Mutating a nanobody against a Pseudobutyrivibrio UPF0102 protein

A methionine, with its long, flexible, nonpolar side chain, projects from a helix in the site this nanobody covers. It belongs to the target, UPF0102 protein SAMN02910384_00277 from Pseudobutyrivibrio. All structures here are predicted, and every change in binding is computed from them rather than measured.

Target sequence: MNNRKQGNDFEGLAADYLKRQGYDIIQQNFYCKMGEIDIVAKDESFLVFVEVKYRRTKSKGSAVEAVNFNKMRKICRCADVWLMQHKSPSDVSVRFDVVAIEEGHLSHFKNAFEYIPIC

Starting nanobody: QVQLVESGGGLVQAGGSLRLSCAASGFTSSIVYMAWYRQAPGKQRELVAAISTFGVTYYADFVKGRFTISRGNAKNTVYLQMNSLSVEDTAVYYCATVKFPSATVLKQYWGQGTQVTVSS

Folding the sequences together gives this model.
Amino acid sequence: MNNRKQGNDFEGLAADYLKRQGYDIIQQNFYCKMGEIDIVAKDESFLVFVEVKYRRTKSKGSAVEAVNFNKMRKICRCADVWLMQHKSPSDVSVRFDVVAIEEGHLSHFKNAFEYIPIC
Amino acid sequence: QVQLVESGGGLVQAGGSLRLSCAASGFTSSIVYMAWYRQAPGKQRELVAAISTFGVTYYADFVKGRFTISRGNAKNTVYLQMNSLSVEDTAVYYCATVKFPSATVLKQYWGQGTQVTVSS
Repeated sequence: MNNRKQGNDFEGLAADYLKRQGYDIIQQNFYCKMGEIDIVAKDESFLVFVEVKYRRTKSKGSAVEAVNFNKMRKICRCADVWLMQHKSPSDVSVRFDVVAIEEGHLSHFKNAFEYIPIC
Repeated sequence: QVQLVESGGGLVQAGGSLRLSCAASGFTSSIVYMAWYRQAPGKQRELVAAISTFGVTYYADFVKGRFTISRGNAKNTVYLQMNSLSVEDTAVYYCATVKFPSATVLKQYWGQGTQVTVSS
């Protein structure tokens, strides 16, 4: 039915959802050589880096590879670059969220993981 | 907390070169990037260059290839190699770091600055 080429459509759905929740969407699809960040948004005082995932049904137990420390590390490294390029000021609160879209349902996991330092 | 110590400033003739150094000590494990800023008298502090912990760099447009930021060994040291200096580069140069002192709040920390004076 759907395939991976529908990912950009789901990122748009996630952005629309976040807007309805009062978030300010700063940027979508930020790329760096370490990977990508799907959505950068502002939630009140939080700068929020959002990963959008589309999951088909029967995604139970898949968290093993979805923990995917490489993915979390890549997101953090791309966040480092974004923060550097945008000269983020002192006292910015930063949060990493996941928006999961699974056949008819959208789940928003605030603070899904904490910042992972490079060393 | 984190402490930043700059060195390498001084007096240099136009066209000359200087290398600035900055060492970070204390709690350095969550540094996001380190940077050089400068402030000339009567002007606002402005970013010169920045480098992430994994080597990605950023340069202000006015640098025009004259300056190179680089990382040192594991002591969280950064350098600013400044070539082809002109009078307009005269300023106090500040090392800065942006890091997470806790899991969620980003903070910026500053060194005391080192004077660079370019004579014609």

Numbering runs sequentially along each chain, with no antibody scheme. The methionine is target M84, and the binder starts with Y33 and A50 against it. CDR2 covers more of that helix, while CDR3 pairs backbone to backbone with the strand carrying target V92 and V94. Mutations are always in the binder, and each variant is compared with the working design, the best one so far.

T53I, in CDR2, is far less likely to bind, by the model. The threonine rests against target I118, and with isoleucine the complex has no reliable predicted arrangement. Extra bulk or loss of the hydroxyl could be responsible. T53 stays.

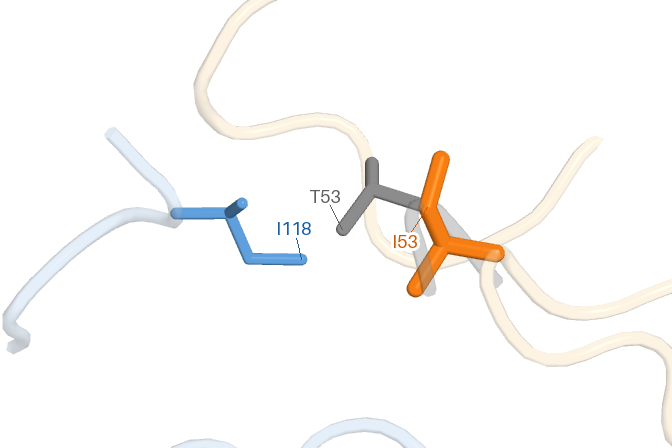
T53I beside target I118, with the old side chain in gray, the new one in orange and the target in blue. Here and below, any dashes link polar atoms that lie close in one sampled model; only those that persist from model to model count as bonds in the text.

Q108A, in CDR3, outperforms the starting design in silico. The glutamine has a backbone hydrogen bond to target S90, whereas alanine makes one to target D91 and nestles against P89 and S90. Binder Y33 and Y37 also reach that proline, and Y33 bonds to the backbone of target K87, though some contacts elsewhere disappear. The smaller residue probably lets this target loop settle closer. Q108A joins the working design.

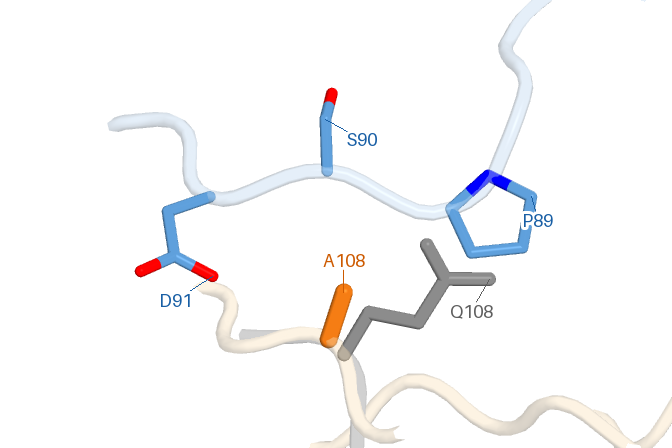
Q108A with target P89, S90 and D91.

Y33F, in CDR1, leaves predicted binding about the same and is not kept. Removing the hydroxyl costs the bond to target K87 and the contact with P89, but the ring still lies on target L83 and M84. That suggests the nonpolar packing matters more than the hydrogen bond.

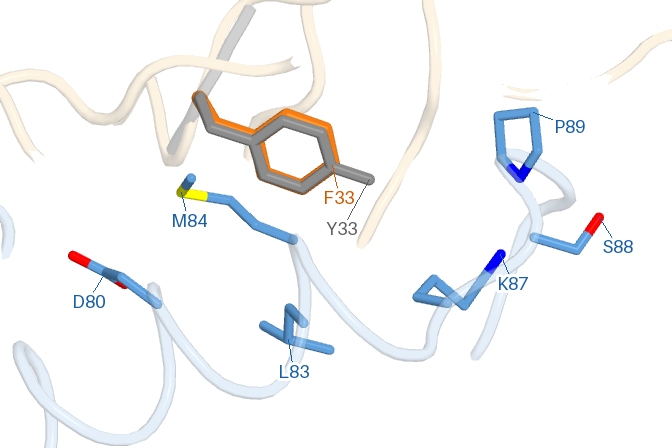
Y33F among target L83, M84, K87 and P89.

A108E underperforms in silico, so alanine stays. Glutamate only grazes target S88 and S90 and lacks the backbone bond to D91, while binder Y33 loses target L83, K87 and P89. A long acidic side chain may fit poorly against a close loop that already carries an aspartate.

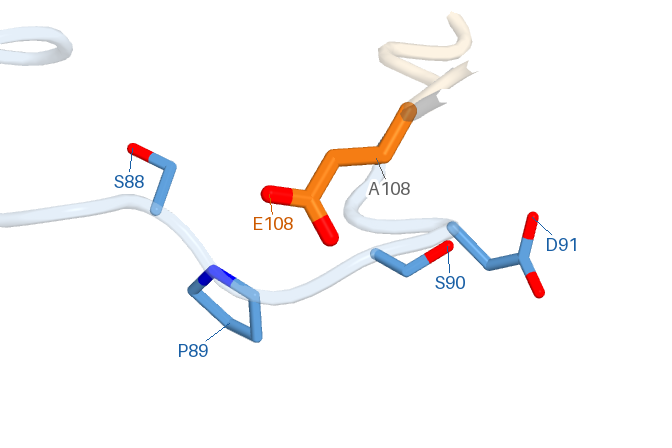
A108E beside the target loop from S88 to D91.

With K107R, in CDR3, the model finds binding about equally likely. Lysine forms a salt bridge with target D91, which arginine hardly reaches despite having the same charge. The exact pairing seems to contribute little. The lysine is retained.

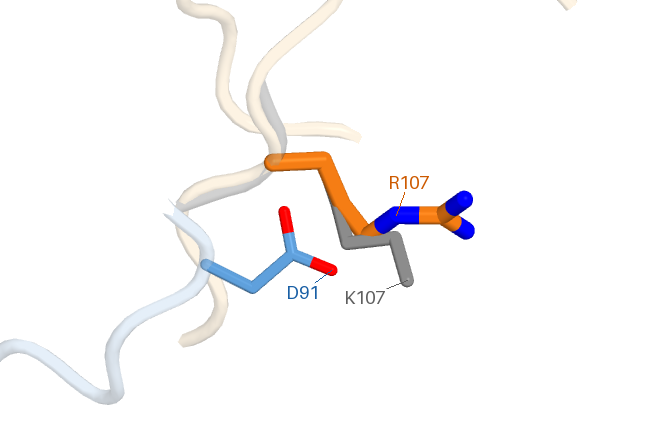
K107R next to target D91.

F54I, in CDR2, performs on a par with the working design in silico and is set aside. Phenylalanine spreads across target M34, R77, D80, V81 and I118. Isoleucine gives up D80 and I118 but adds packing and a backbone hydrogen bond with target K33, while binder T53 bonds to target D80. These gains may offset the missing ring.

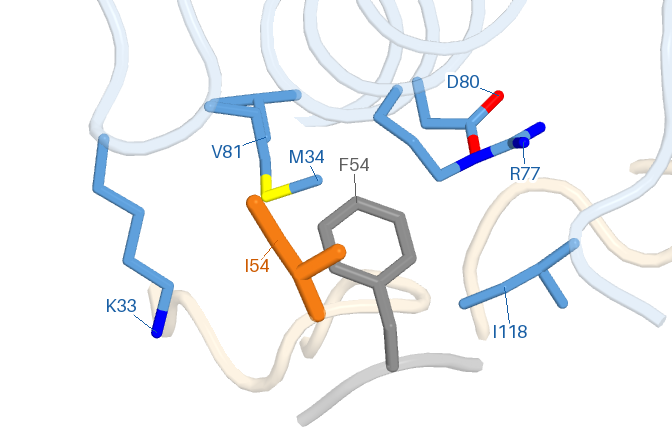
F54I with target K33, M34, R77, D80, V81 and I118.

Y33V makes the nanobody much less likely to bind, by the model, and is dropped. No dependable complex is predicted. Since phenylalanine is tolerated here, the likely problem is that short, branched valine cannot cover target L83 and M84 as a ring does.

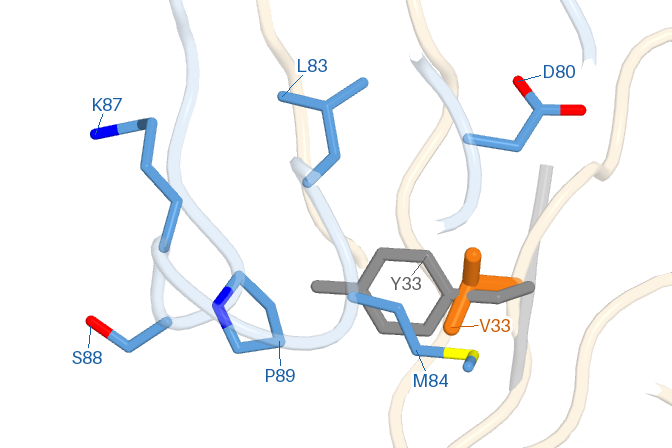
Y33V laid onto the earlier design's pose, near target L83, M84, K87 and P89.

S52T, in CDR2, is more likely to bind, by the model. Serine only skims target M84, whereas threonine presses against both V81 and M84, and binder Y58 also gains contact with the methionine. The added methyl group plausibly fills a small nonpolar gap without sacrificing the hydroxyl. The working design is now S52T+Q108A.

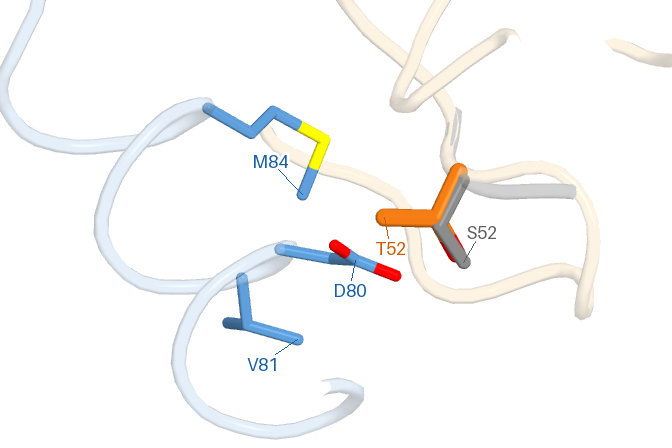
S52T against target D80, V81 and M84.

T53V+F54R+A108V underperforms by a wide margin in silico, and none of it is carried forward. Binder V53 contacts target I118, and V108 keeps alanine's contacts, but binder Y33 and A96 lose target P89. Binder R54 holds target M34 and I118 while losing R77, D80 and V81. Repulsion from target R77 is plausible, although either valine could share the blame.

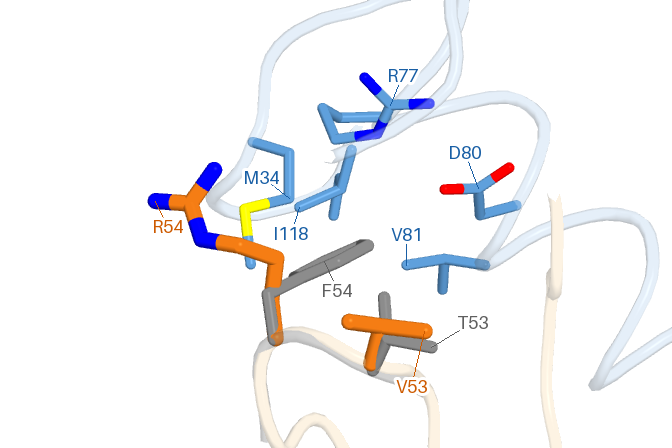
F54R and T53V with target M34, R77, D80, V81 and I118.

S30G, in CDR1, makes no appreciable difference in silico and is not adopted. Serine brushes target P117, and glycine has similarly faint contact with Y115 and P117. Binder V32 picks up target L83, but position 30 itself looks peripheral.

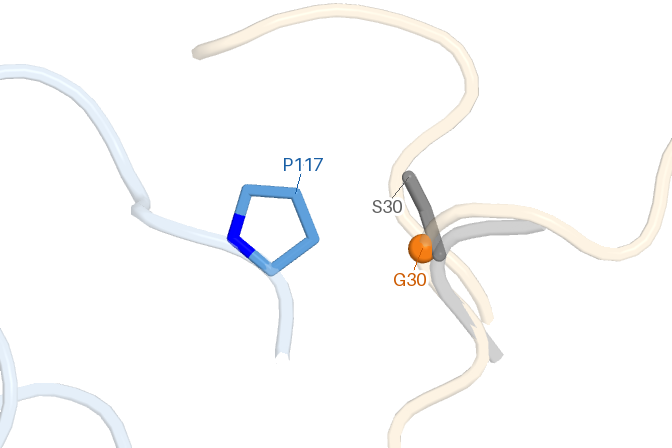
S30G near target P117.

By the model, Y33H+F100L+L106W is far less likely to bind, so the working design stands. In CDR3, binder F100 normally lies on target V94 and Y115, and binder L106 on target L83 and V92. The variant cannot be placed with confidence. Tryptophan may crowd the strand, leucine may cover too little, or histidine may be too polar for the helix, and the combination cannot separate these.

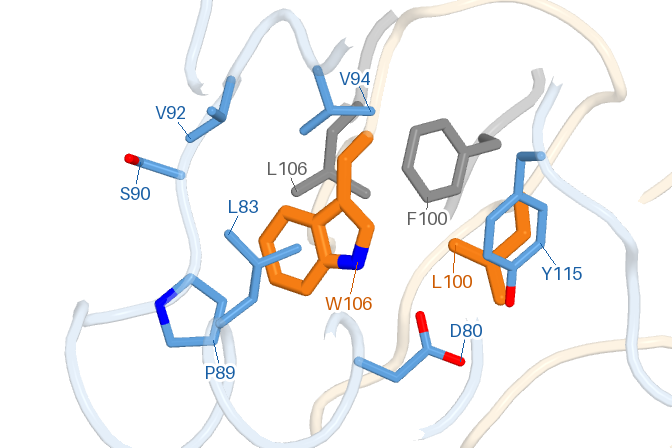
L106W and F100L around target L83, V92, V94 and Y115.

V98L, in CDR3, comes out about level in silico and is left out. Valine's packing on target P89 gives way to glancing contacts with K87, P89 and S90. Meanwhile binder V32 gains target L83 and binder L106 gains target V94, which may balance the loss.

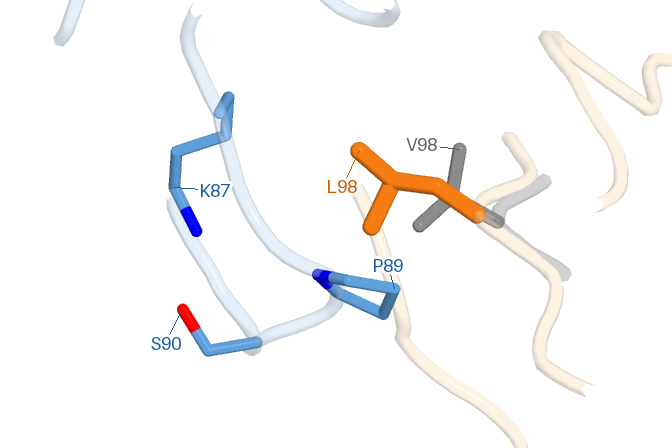
V98L near target K87, P89 and S90.

S30G+Y58N+V98L outperforms the working design in silico, and all three mutations are carried forward. In CDR2, the smaller, polar N58 keeps tyrosine's contact with target M84 but releases Q85. Binder G30 and L98 touch the target only lightly, while binder V32, T53 and L106 gain target L83, I118 and V94, respectively. S30G and V98L are each neutral alone, which points to Y58N or a joint effect, but Y58N is not tested separately.

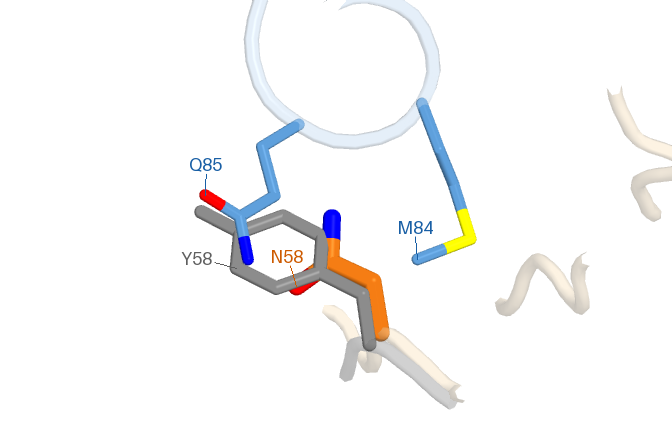
Y58N beside target M84 and Q85.

Y33L+F100V+L106F is less likely to bind, by the model, and is rejected. Binder L33 retains only target M84, and binder V100 only target Y115. Binder F106 preserves leucine's contacts and extends to Y115. Shrinking the aromatic residues at 33 and 100 may cost more than the new ring returns, though no single mutation is isolated.

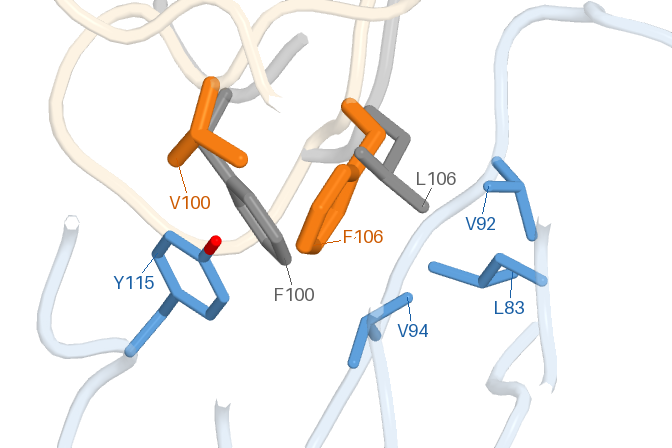
L106F and F100V with target L83, V92, V94 and Y115.

S29T, in CDR1, has little effect on predicted binding, and serine stays. Threonine turns a faint touch on target P117 into real packing, but extra contact at this edge apparently adds little.

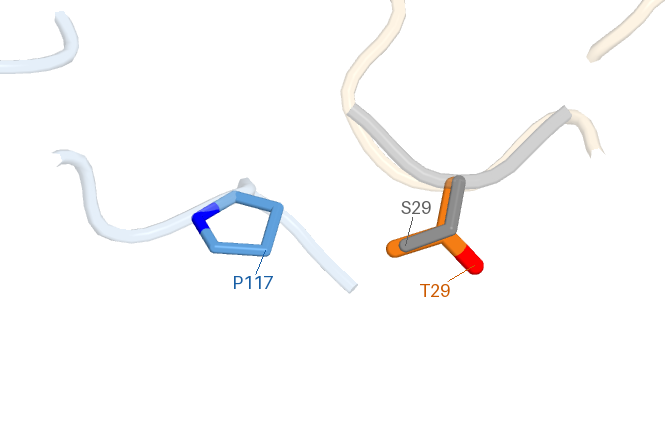
S29T next to target P117.

A96V+A103E+L106K, all in CDR3, underperforms severely in silico and is discarded. The alanines touch target P89 and E114, respectively, and neither replacement keeps a stable contact. Binder K106 still pairs with target V92 but loses L83 and V94. The nanobody shifts, and its Y33 loses target L83, K87 and P89. Crowding at the proline, repulsion between glutamates and a charge in a nonpolar patch could all contribute.

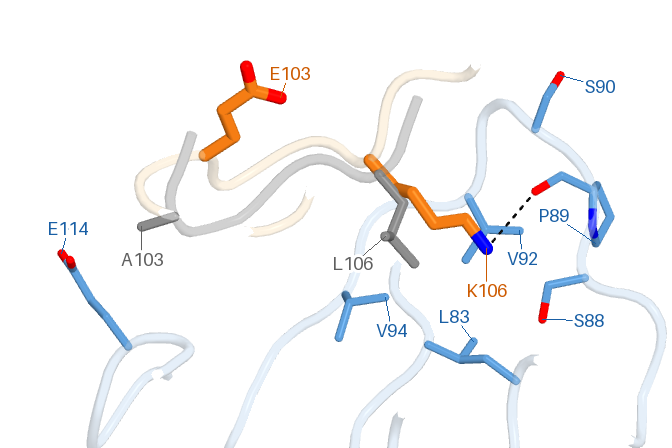
L106K and A103E with target L83, V92, V94 and E114.

The best design overall is S30G+S52T+Y58N+V98L+Q108A. By the model it is far more likely to bind than the start, and its interface is predicted with confidence.

Its sequence: QVQLVESGGGLVQAGGSLRLSCAASGFTSGIVYMAWYRQAPGKQRELVAAITTFGVTNYADFVKGRFTISRGNAKNTVYLQMNSLSVEDTAVYYCATLKFPSATVLKAYWGQGTQVTVSS

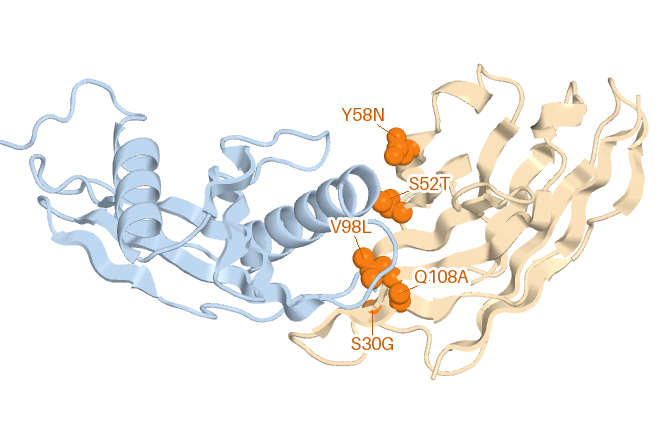
The whole final complex, with the target in pale blue, the binder in pale orange and side chains that differ from the start as orange spheres.

For this target, the predictions favor close nonpolar coverage of the helix around V81, L83 and M84. On the binder, that means an aromatic ring at 33, threonine at 52 and 53, and a hydrophobic residue such as phenylalanine or isoleucine at 54. They favor alanine at binder 108, against the target's P89 loop. The best design also pairs its T104 and L106 backbones with the target strand and covers it with F100 and L106, although evidence for those side chains comes only from combined mutations. Binder positions 29, 30, 98 and 107 tolerate the modest changes tried.

The predictions argue against valine at binder 33, isoleucine at 53 and a long polar or acidic residue at 108. Less certainly, since these changes come only in combination, they also disfavor new charges at 54, 103 and 106.